Mutations in a nanobody modelled against a bacterial microcompartment protein

The target is a bacterial microcompartment domain-containing protein from Bacillota.

Target sequence: MTYGAFGLVEVLGEANAVLVLDRMLKTAEVFYETQDTKCGGHALIFVSGSVSAVTAAVESVKLAPPCKVFQTAVISNPSQEMVQIVEGFKARNKSKRAYEKGQQPYGKLSFFDFMLLW

Starting nanobody (VHH) binder, numbered sequentially: QVQLVESGGGSVQPGESLRLSCQASGRIPPLYQMAWYRQAPGKQRELVARIASSGTANYGDSAWGRFTISRDNTRNTVYLQMTSLNVEDTAVYYCNGISITLGLDGGILDYWGRGTQVTVSS

This is the structural model for those sequences.
């Protein structure tokens, strides 16, 4: 798959990841790709789209941040090597997801998981 | 337990069409985007098509011009209409959906189906 751009936004915690992703999805025609989680709870959110769409989405969270935003980046016309790195993150995340194997993720209970458990 | 359930797979001859469906078993939260992926034997899983909550669609290289992703809000279902099928389209097709979980322990969740087999052979 060919990508016009990647947008990266670093935040602390899953709730903040939700806030910035929601803002980006509402601002421009971008798609969620994956997230990478660091020790200490930092999340790096990856989105993709055209250069203009990704730029608009990332700028929206920089100019009027819905939470504390640490780092951002827009990678225009990413190299094949950069695409492989992003696809590698996606593959690792998919292999760790319990839903691919019919199980709910241990220790990652969400608001919707509470609703689904009744 | 929430699962995405694919249907509509099967065996067809080259040039024929199939329509895949994907529906949640149980209650599923609003999905911001949904996608169809496929995995042929010995190959990596690849994106076929995806659709944003706005209805905007994005297609992988293998699907361009032949496949259409769509949603039916009244049936809470996502479809993949496949036309002009050829042998290289033989794969297991997986439904994927992304939800955003709100609240104190908010997060981003991927939902995956178990897959449906599509086989194209003469």
């Amino acid at each position: 798959m060919t990508y016009g751009a990647f947008g990266l936004v670093e935040v602390l915690g899953e709730a903040n990841a939700v806030l910035v992703l929601d803002r980006m999805l509402k601002t421009a025609e971008v798609f969620y790709e994956t997230q990478d989680t660091k020790c200490g709870g930092h999340a790096l959110i990856f989105v993709s789209g055209s250069v203009s769409a990704v730029t608009a989405a990332v700028e929206s969270v920089k100019l009027a941040p819905p939470c504390k935003v640490f780092q951002t980046a827009v990678i225009s016309n990413p190299s094949q090597e950069m695409v492989q790195i992003v696809e590698g993150f996606k593959a690792r995340n998919k292999s760790k997801r319990a839903y691919e194997k019919g199980q709910q993720p241990y220790g990652k209970l969400s608001f919707f998981d509470f609703m689904l458990l009744w | 337990q929430v699962q995405l359930v694919e249907s509509g797979g099967g065996s067809v001859q080259p040039g024929e069409s199939l329509r895949l469906s994907c529906q949640a078993s149980g209650r599923i939260p609003p999905l911001y985007q949904m996608a169809w992926y496929r995995q042929a034997p010995g190959k990596q899983r690849e994106l076929v098509a995806r659709i944003a909550s706005s209805g905007t669609a994005n297609y992988g290289d293998s699907a361009w011009g032949r496949f259409t992703i769509s949603r039916d809000n009244t049936r809470n279902t996502v479809y993949l209409q496949m036309t002009s099928l050829n042998v290289e389209d033989t794969a297991v097709y997986y439904c994927n959906g992304i939800s955003i979980t709100l609240g104190l322990d908010g997060g981003i969740l991927d939902y995956w189906g178990r897959g449906t087999q599509v086989t194209v052979s003469s």

All structures and binding effects described here are computational predictions, and none is measured experimentally.

The first candidate combines R50M and T101Y, a pair predicted to be detrimental to binding. Binder R50, in CDR2, lies against target F31, forms a salt bridge with E33 and hydrogen-bonds to S48. Uncharged methionine keeps only the F31 contact. In CDR3, the new tyrosine reaches target L117. The binder also moves, losing the hydrogen bond from its Y32 to target D22 and bringing its R45 near the like-charged target K94. Losing the arginine's polar contacts is a plausible cause, although neither mutation is isolated.

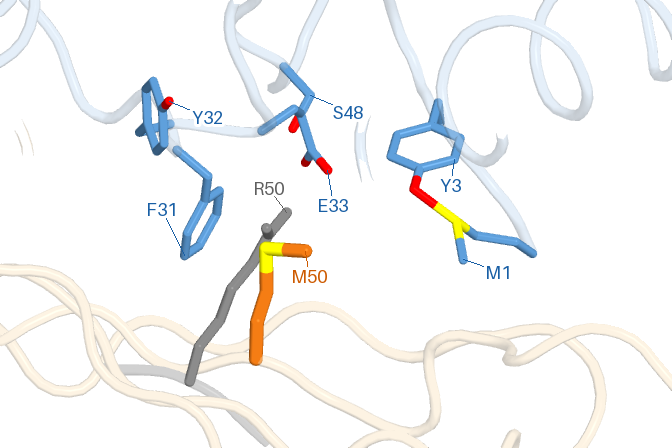
R50M near target F31, E33 and S48, with the old side chain in gray, the new one in orange and target residues in blue. Here and below, any dashes link polar atoms that lie close in one sampled model; the text follows the consensus of the predictions, so the two can differ.

With N58L and L102M included, the binder is expected to underperform the running best, still the starting design. Binder N58 in CDR2 rests against target F31, while L102 in CDR3 only grazes target V18. The mutated binder cannot be placed reliably, so its contacts offer no explanation.

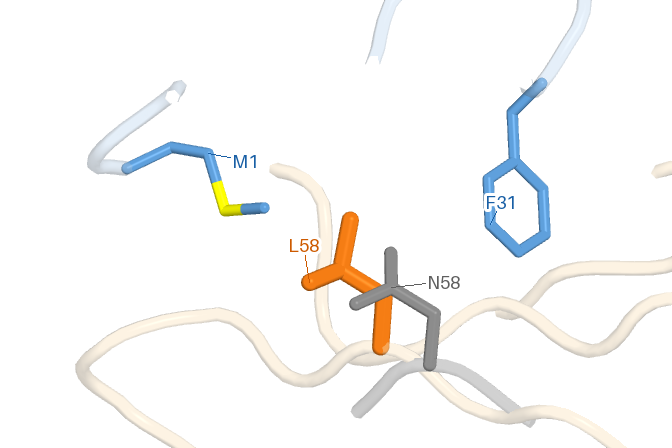
N58L with target M1 and F31.

In simulations of the complex, the R50L and S54Y variant is predicted to bind far less favorably than the running best. No dependable binding arrangement emerges. Leucine cannot reproduce the arginine's bonds to target E33 and S48, and a bulky tyrosine replaces the small CDR2 serine that hydrogen-bonds to target E29. Both replacements of R50 accompany a decline, suggesting that its charge and reach matter.

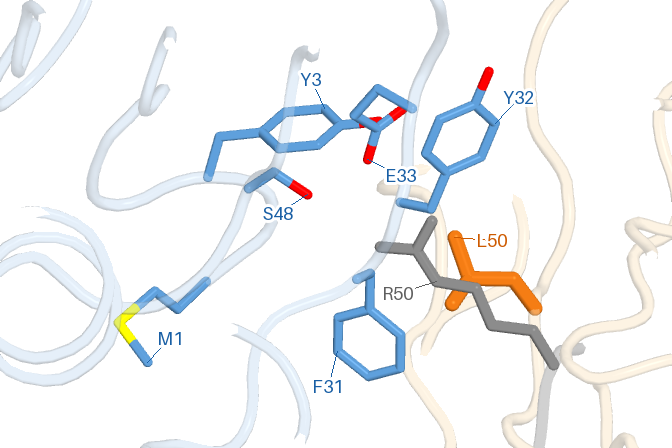
R50L with target F31, E33 and S48.

Predicted binding after Y59G and L102P remains comparable. Binder position 59 in CDR2 only brushes target M1, and position 102 only brushes target V18, both before and after mutation. The binder settles a little differently, but such marginal contacts apparently leave little to lose.

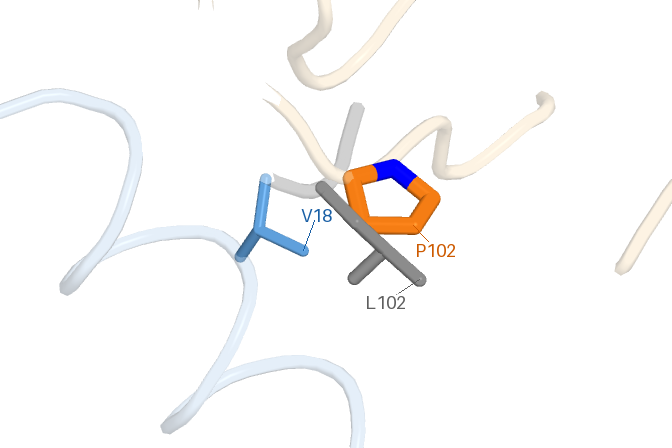
L102P with target V18.

Judged against the running best, T56N with L109Q confers essentially no change in computed binding. In CDR2, asparagine preserves the threonine's hydrogen bond to target E29 and adds contact with E29 and F31. Binder position 109 in CDR3 goes from no stable contact to a faint one with target R97. These additions bring no evident benefit.

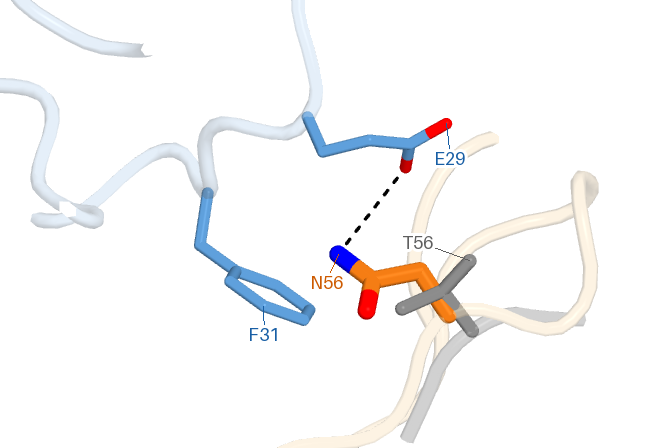
T56N with target E29 and F31.

For binding to the target, T101S is predicted to be neutral. Threonine and serine both merely skim target V18, so the methyl group removed from the binder appears to contribute little.

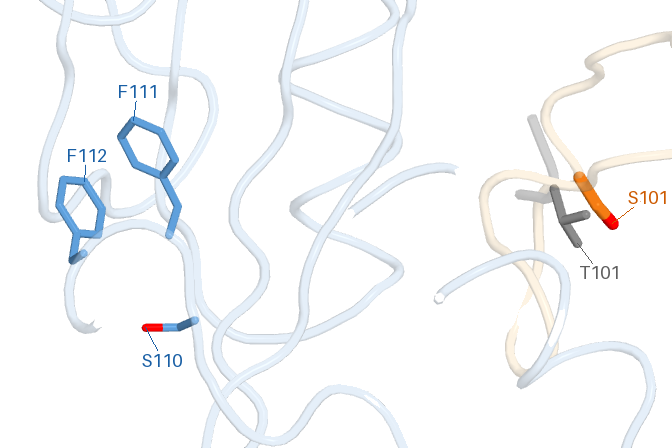
T101S with target S110, F111 and F112.

A candidate carrying R27T and D105N is expected to track the running best closely. Binder position 27 in CDR1 makes no lasting target contact with either side chain. In CDR3, D105 lightly touches target L109 and S110, and asparagine gives up that contact. Neither charge seems important to the interface.

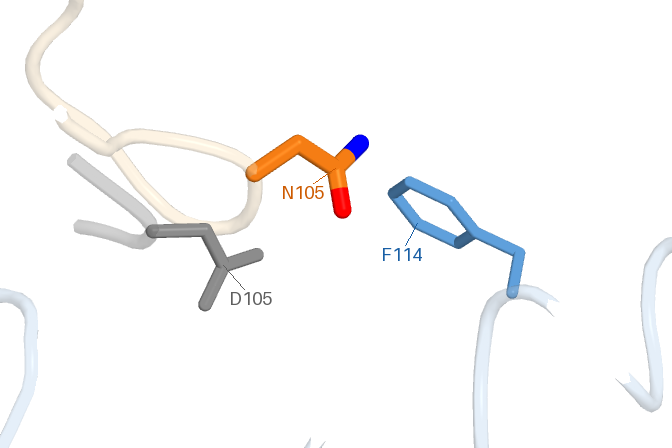
D105N with target F114, the old binder overlaid on the new pose.

In the modelled complex, the D110E variant binds about as favorably as the running best. The binder's CDR3 aspartate only approaches target Y32 and R97, whereas the longer glutamate lies against R97 and forms a salt bridge with it. The gain may be offset by the cost of removing water from charged groups and restraining flexible side chains.

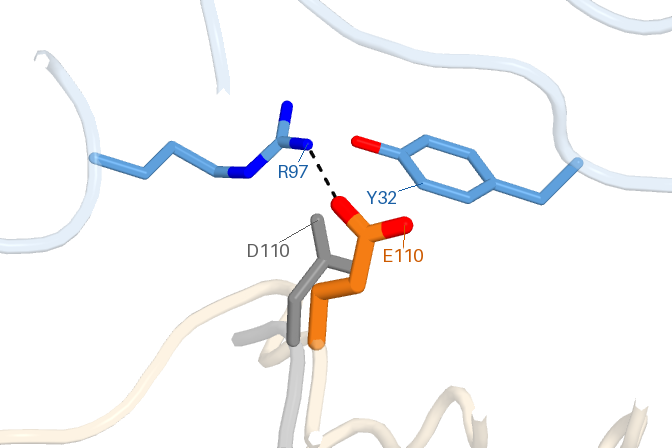
D110E with target Y32 and R97.

Computed binding after T56N and G107E stays much the same. This time binder N56 touches target F31 without bonding to E29. In CDR3, G107 has only glancing contact with target E14 and V18, and glutamate brings a negative charge against E14. Binder Y37 gains contact with target K94, while binder I100 loses target L21 and binder I108 loses target A17. The contacts do not explain why these apparent penalties are tolerated.

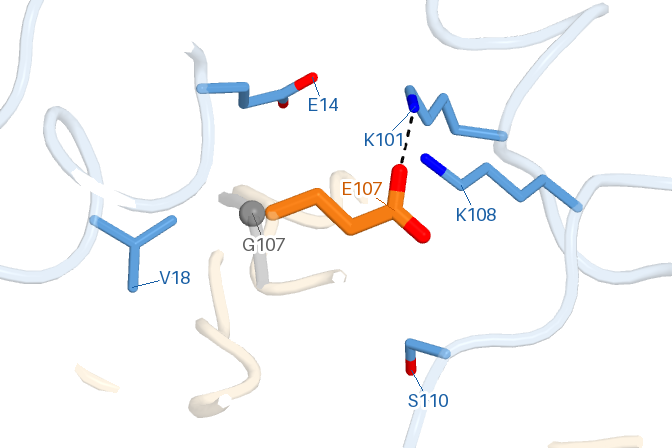
G107E with target E14, V18 and K108.

Relative to the running best, P29A with T101D confers no appreciable change in predicted binding. Binder position 29 in CDR1 stays clear of the target, and aspartate at 101 skims target V18 just as threonine does. As the binder moves, its Y32 loses the hydrogen bond to target D22, which suggests that this bond is dispensable.

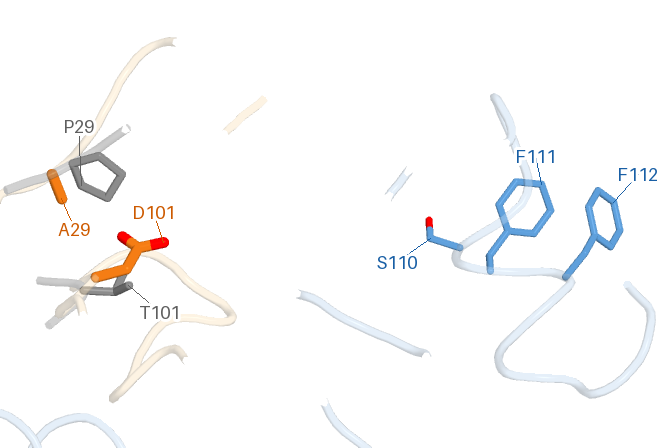
T101D and P29A with target S110, F111 and F112.

For binding to the target, Y32F is predicted to be beneficial. The binder's CDR1 tyrosine hydrogen-bonds to target D22 and leans on L25. Phenylalanine gives up that bond but nestles against target L21, L25 and Y32, and the accompanying movement brings binder T56 onto target F31. Without its hydroxyl, the ring seems better suited to this hydrophobic patch. Y32F is carried forward into the running best.

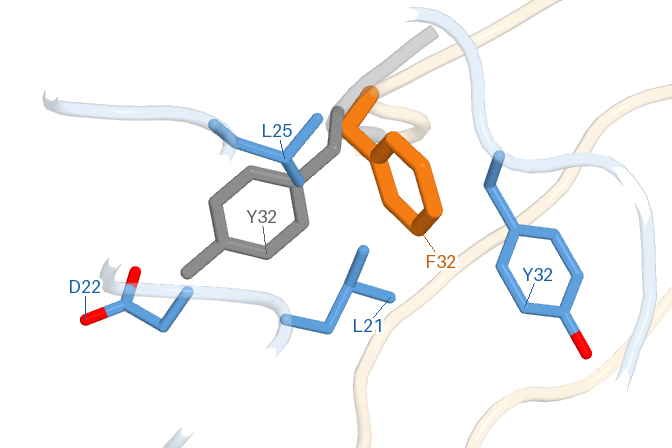
Y32F with target L21, D22, L25 and Y32.

With I28V and A52L added, the binder is expected to outbind the running best. Binder position 28 in CDR1 has no persistent target contact before or after. In CDR2, A52 scarcely reaches target F31, whereas leucine extends across E29, V30 and F31. Filling this space with a larger nonpolar side chain is the likelier source of the gain, though it is not tested alone. Both mutations are kept.

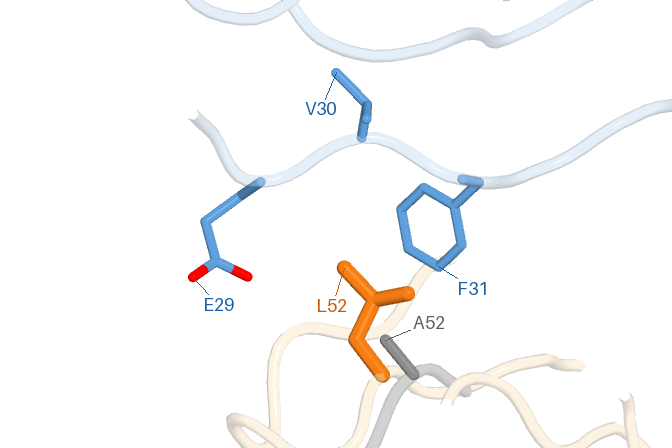
A52L with target E29, V30 and F31.

In simulations, the T56V and N58R variant is predicted to bind less favorably than the running best. Valine retains contact with target E29 and F31 but lacks the hydroxyl that bonds binder T56 to E29. Arginine keeps the contact of binder N58 with target F31 and loses that with M1. Since an earlier T56N candidate loses the E29 bond without penalty, that loss may not be the whole explanation. Both replacements of N58 occur in candidates predicted to be weaker, each time alongside another mutation.

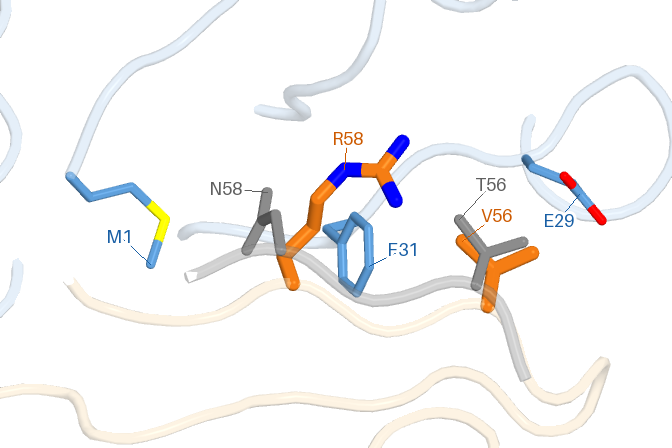
T56V and N58R with target M1, E29 and F31.

Predicted binding after I100H and L104V improves. Binder I100 in CDR3 sits against target V18, L21 and D22. Histidine keeps V18 and D22, exchanges L21 for L25, and hydrogen-bonds to D22. Its polar ring plausibly suits a helix face where an acidic residue lies among hydrophobic ones. Binder position 104 stays off the target, so histidine is the more probable contributor, although the pair is not separated. Both mutations join the running best.

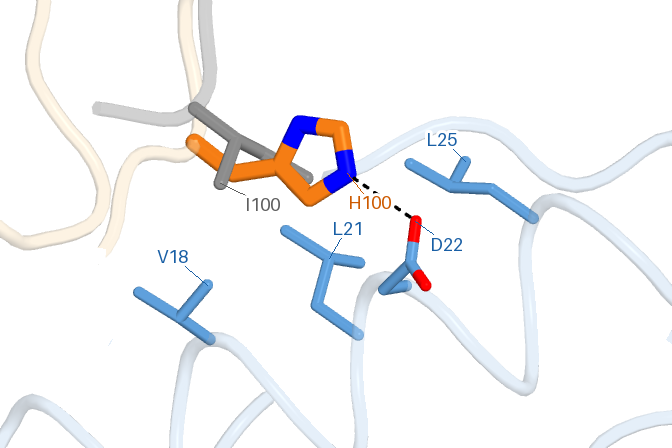
I100H with target V18, L21, D22 and L25.

Judged against the running best, Q33N with I108F confers greatly diminished predicted binding. Binder Q33 in CDR1 rests on target F31 and hydrogen-bonds to the backbone of target Y32, while binder I108 in CDR3 fits against target A17, L21 and Y32. The candidate yields no trustworthy placement. Asparagine may be too short to reach the backbone, phenylalanine may be too bulky for its site, or both.

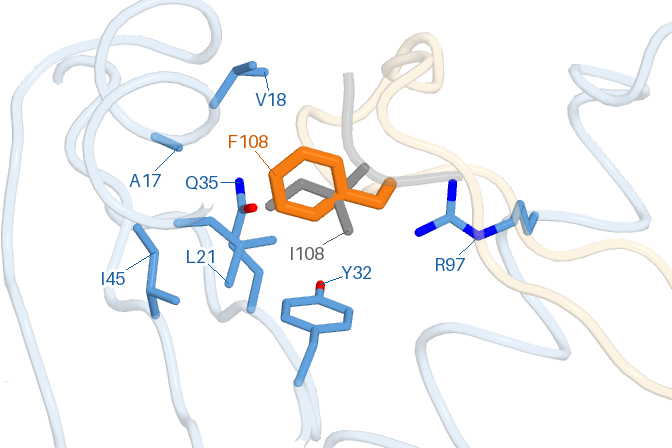
I108F with target A17, L21 and Y32.

For binding to the target, F32L with G107T is predicted to be strongly detrimental. Leucine at binder position 32 retains target L25 but loses L21 and Y32, while threonine at 107 makes only faint contact with target E14 and Q35. Because position 107 accepts glutamate in an earlier candidate, loss of the broad aromatic ring is the likelier cause, though an effect of threonine on the loop cannot be excluded.

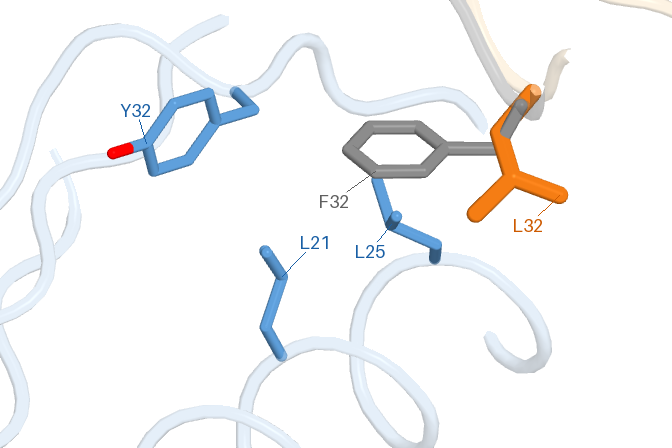
F32L with target L21, L25 and Y32.

With I108V included, the binder is expected to fall far short of the running best. Valine, one carbon smaller, keeps target Y32 but no longer reaches A17 or L21. The binder repositions, and a new contact between its Y111 and target G107 does not compensate. This single mutation, considered alongside the I108F candidate, suggests a site closely matched to isoleucine.

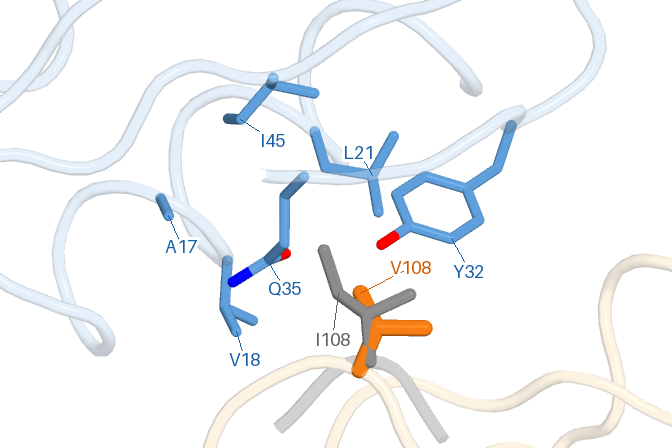
I108V with target A17, L21 and Y32.

The best design overall carries I28V, Y32F, A52L, I100H and L104V. It is predicted to bind far better than the starting design, and its interface is modelled with confidence.

Final binder sequence: QVQLVESGGGSVQPGESLRLSCQASGRVPPLFQMAWYRQAPGKQRELVARILSSGTANYGDSAWGRFTISRDNTRNTVYLQMTSLNVEDTAVYYCNGISHTLGVDGGILDYWGRGTQVTVSS

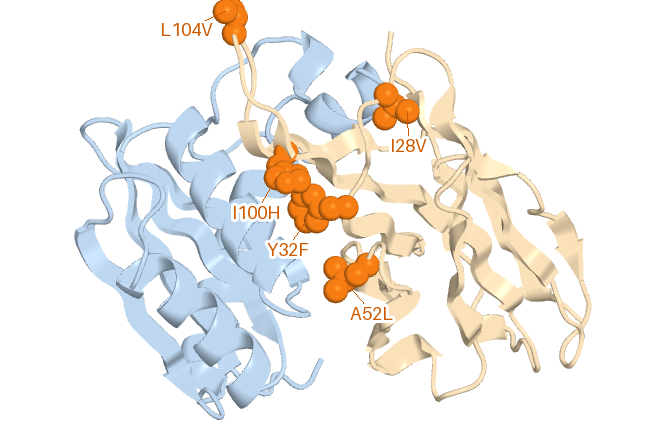
The final complex, with the target in pale blue, the binder in pale orange and side chains that differ from the start as orange spheres.

The predictions favor a binder that closely covers the hydrophobic patch formed by target A17, L21, L25 and Y32. This calls for an aromatic ring at binder position 32, preferably phenylalanine, and isoleucine at 108. Beside the patch, histidine at 100 appears to suit target D22 and its nonpolar neighbors.

Along the target stretch from E29 to E33, the favored binder has leucine at 52 for nonpolar contact and arginine at 50 to pair with target E33 and S48. It retains glutamine at 33 for the backbone hydrogen bond, small polar residues at 54 and 56 near target E29, and asparagine at 58. These preferences are less certain because they come from paired mutations.

The predictions argue against shrinking binder residues 32 or 108 and, more tentatively, against enlarging 108 or making 50 nonpolar. Conservative changes at the peripheral binder position 101 or an added salt bridge at 110 offer little computed benefit.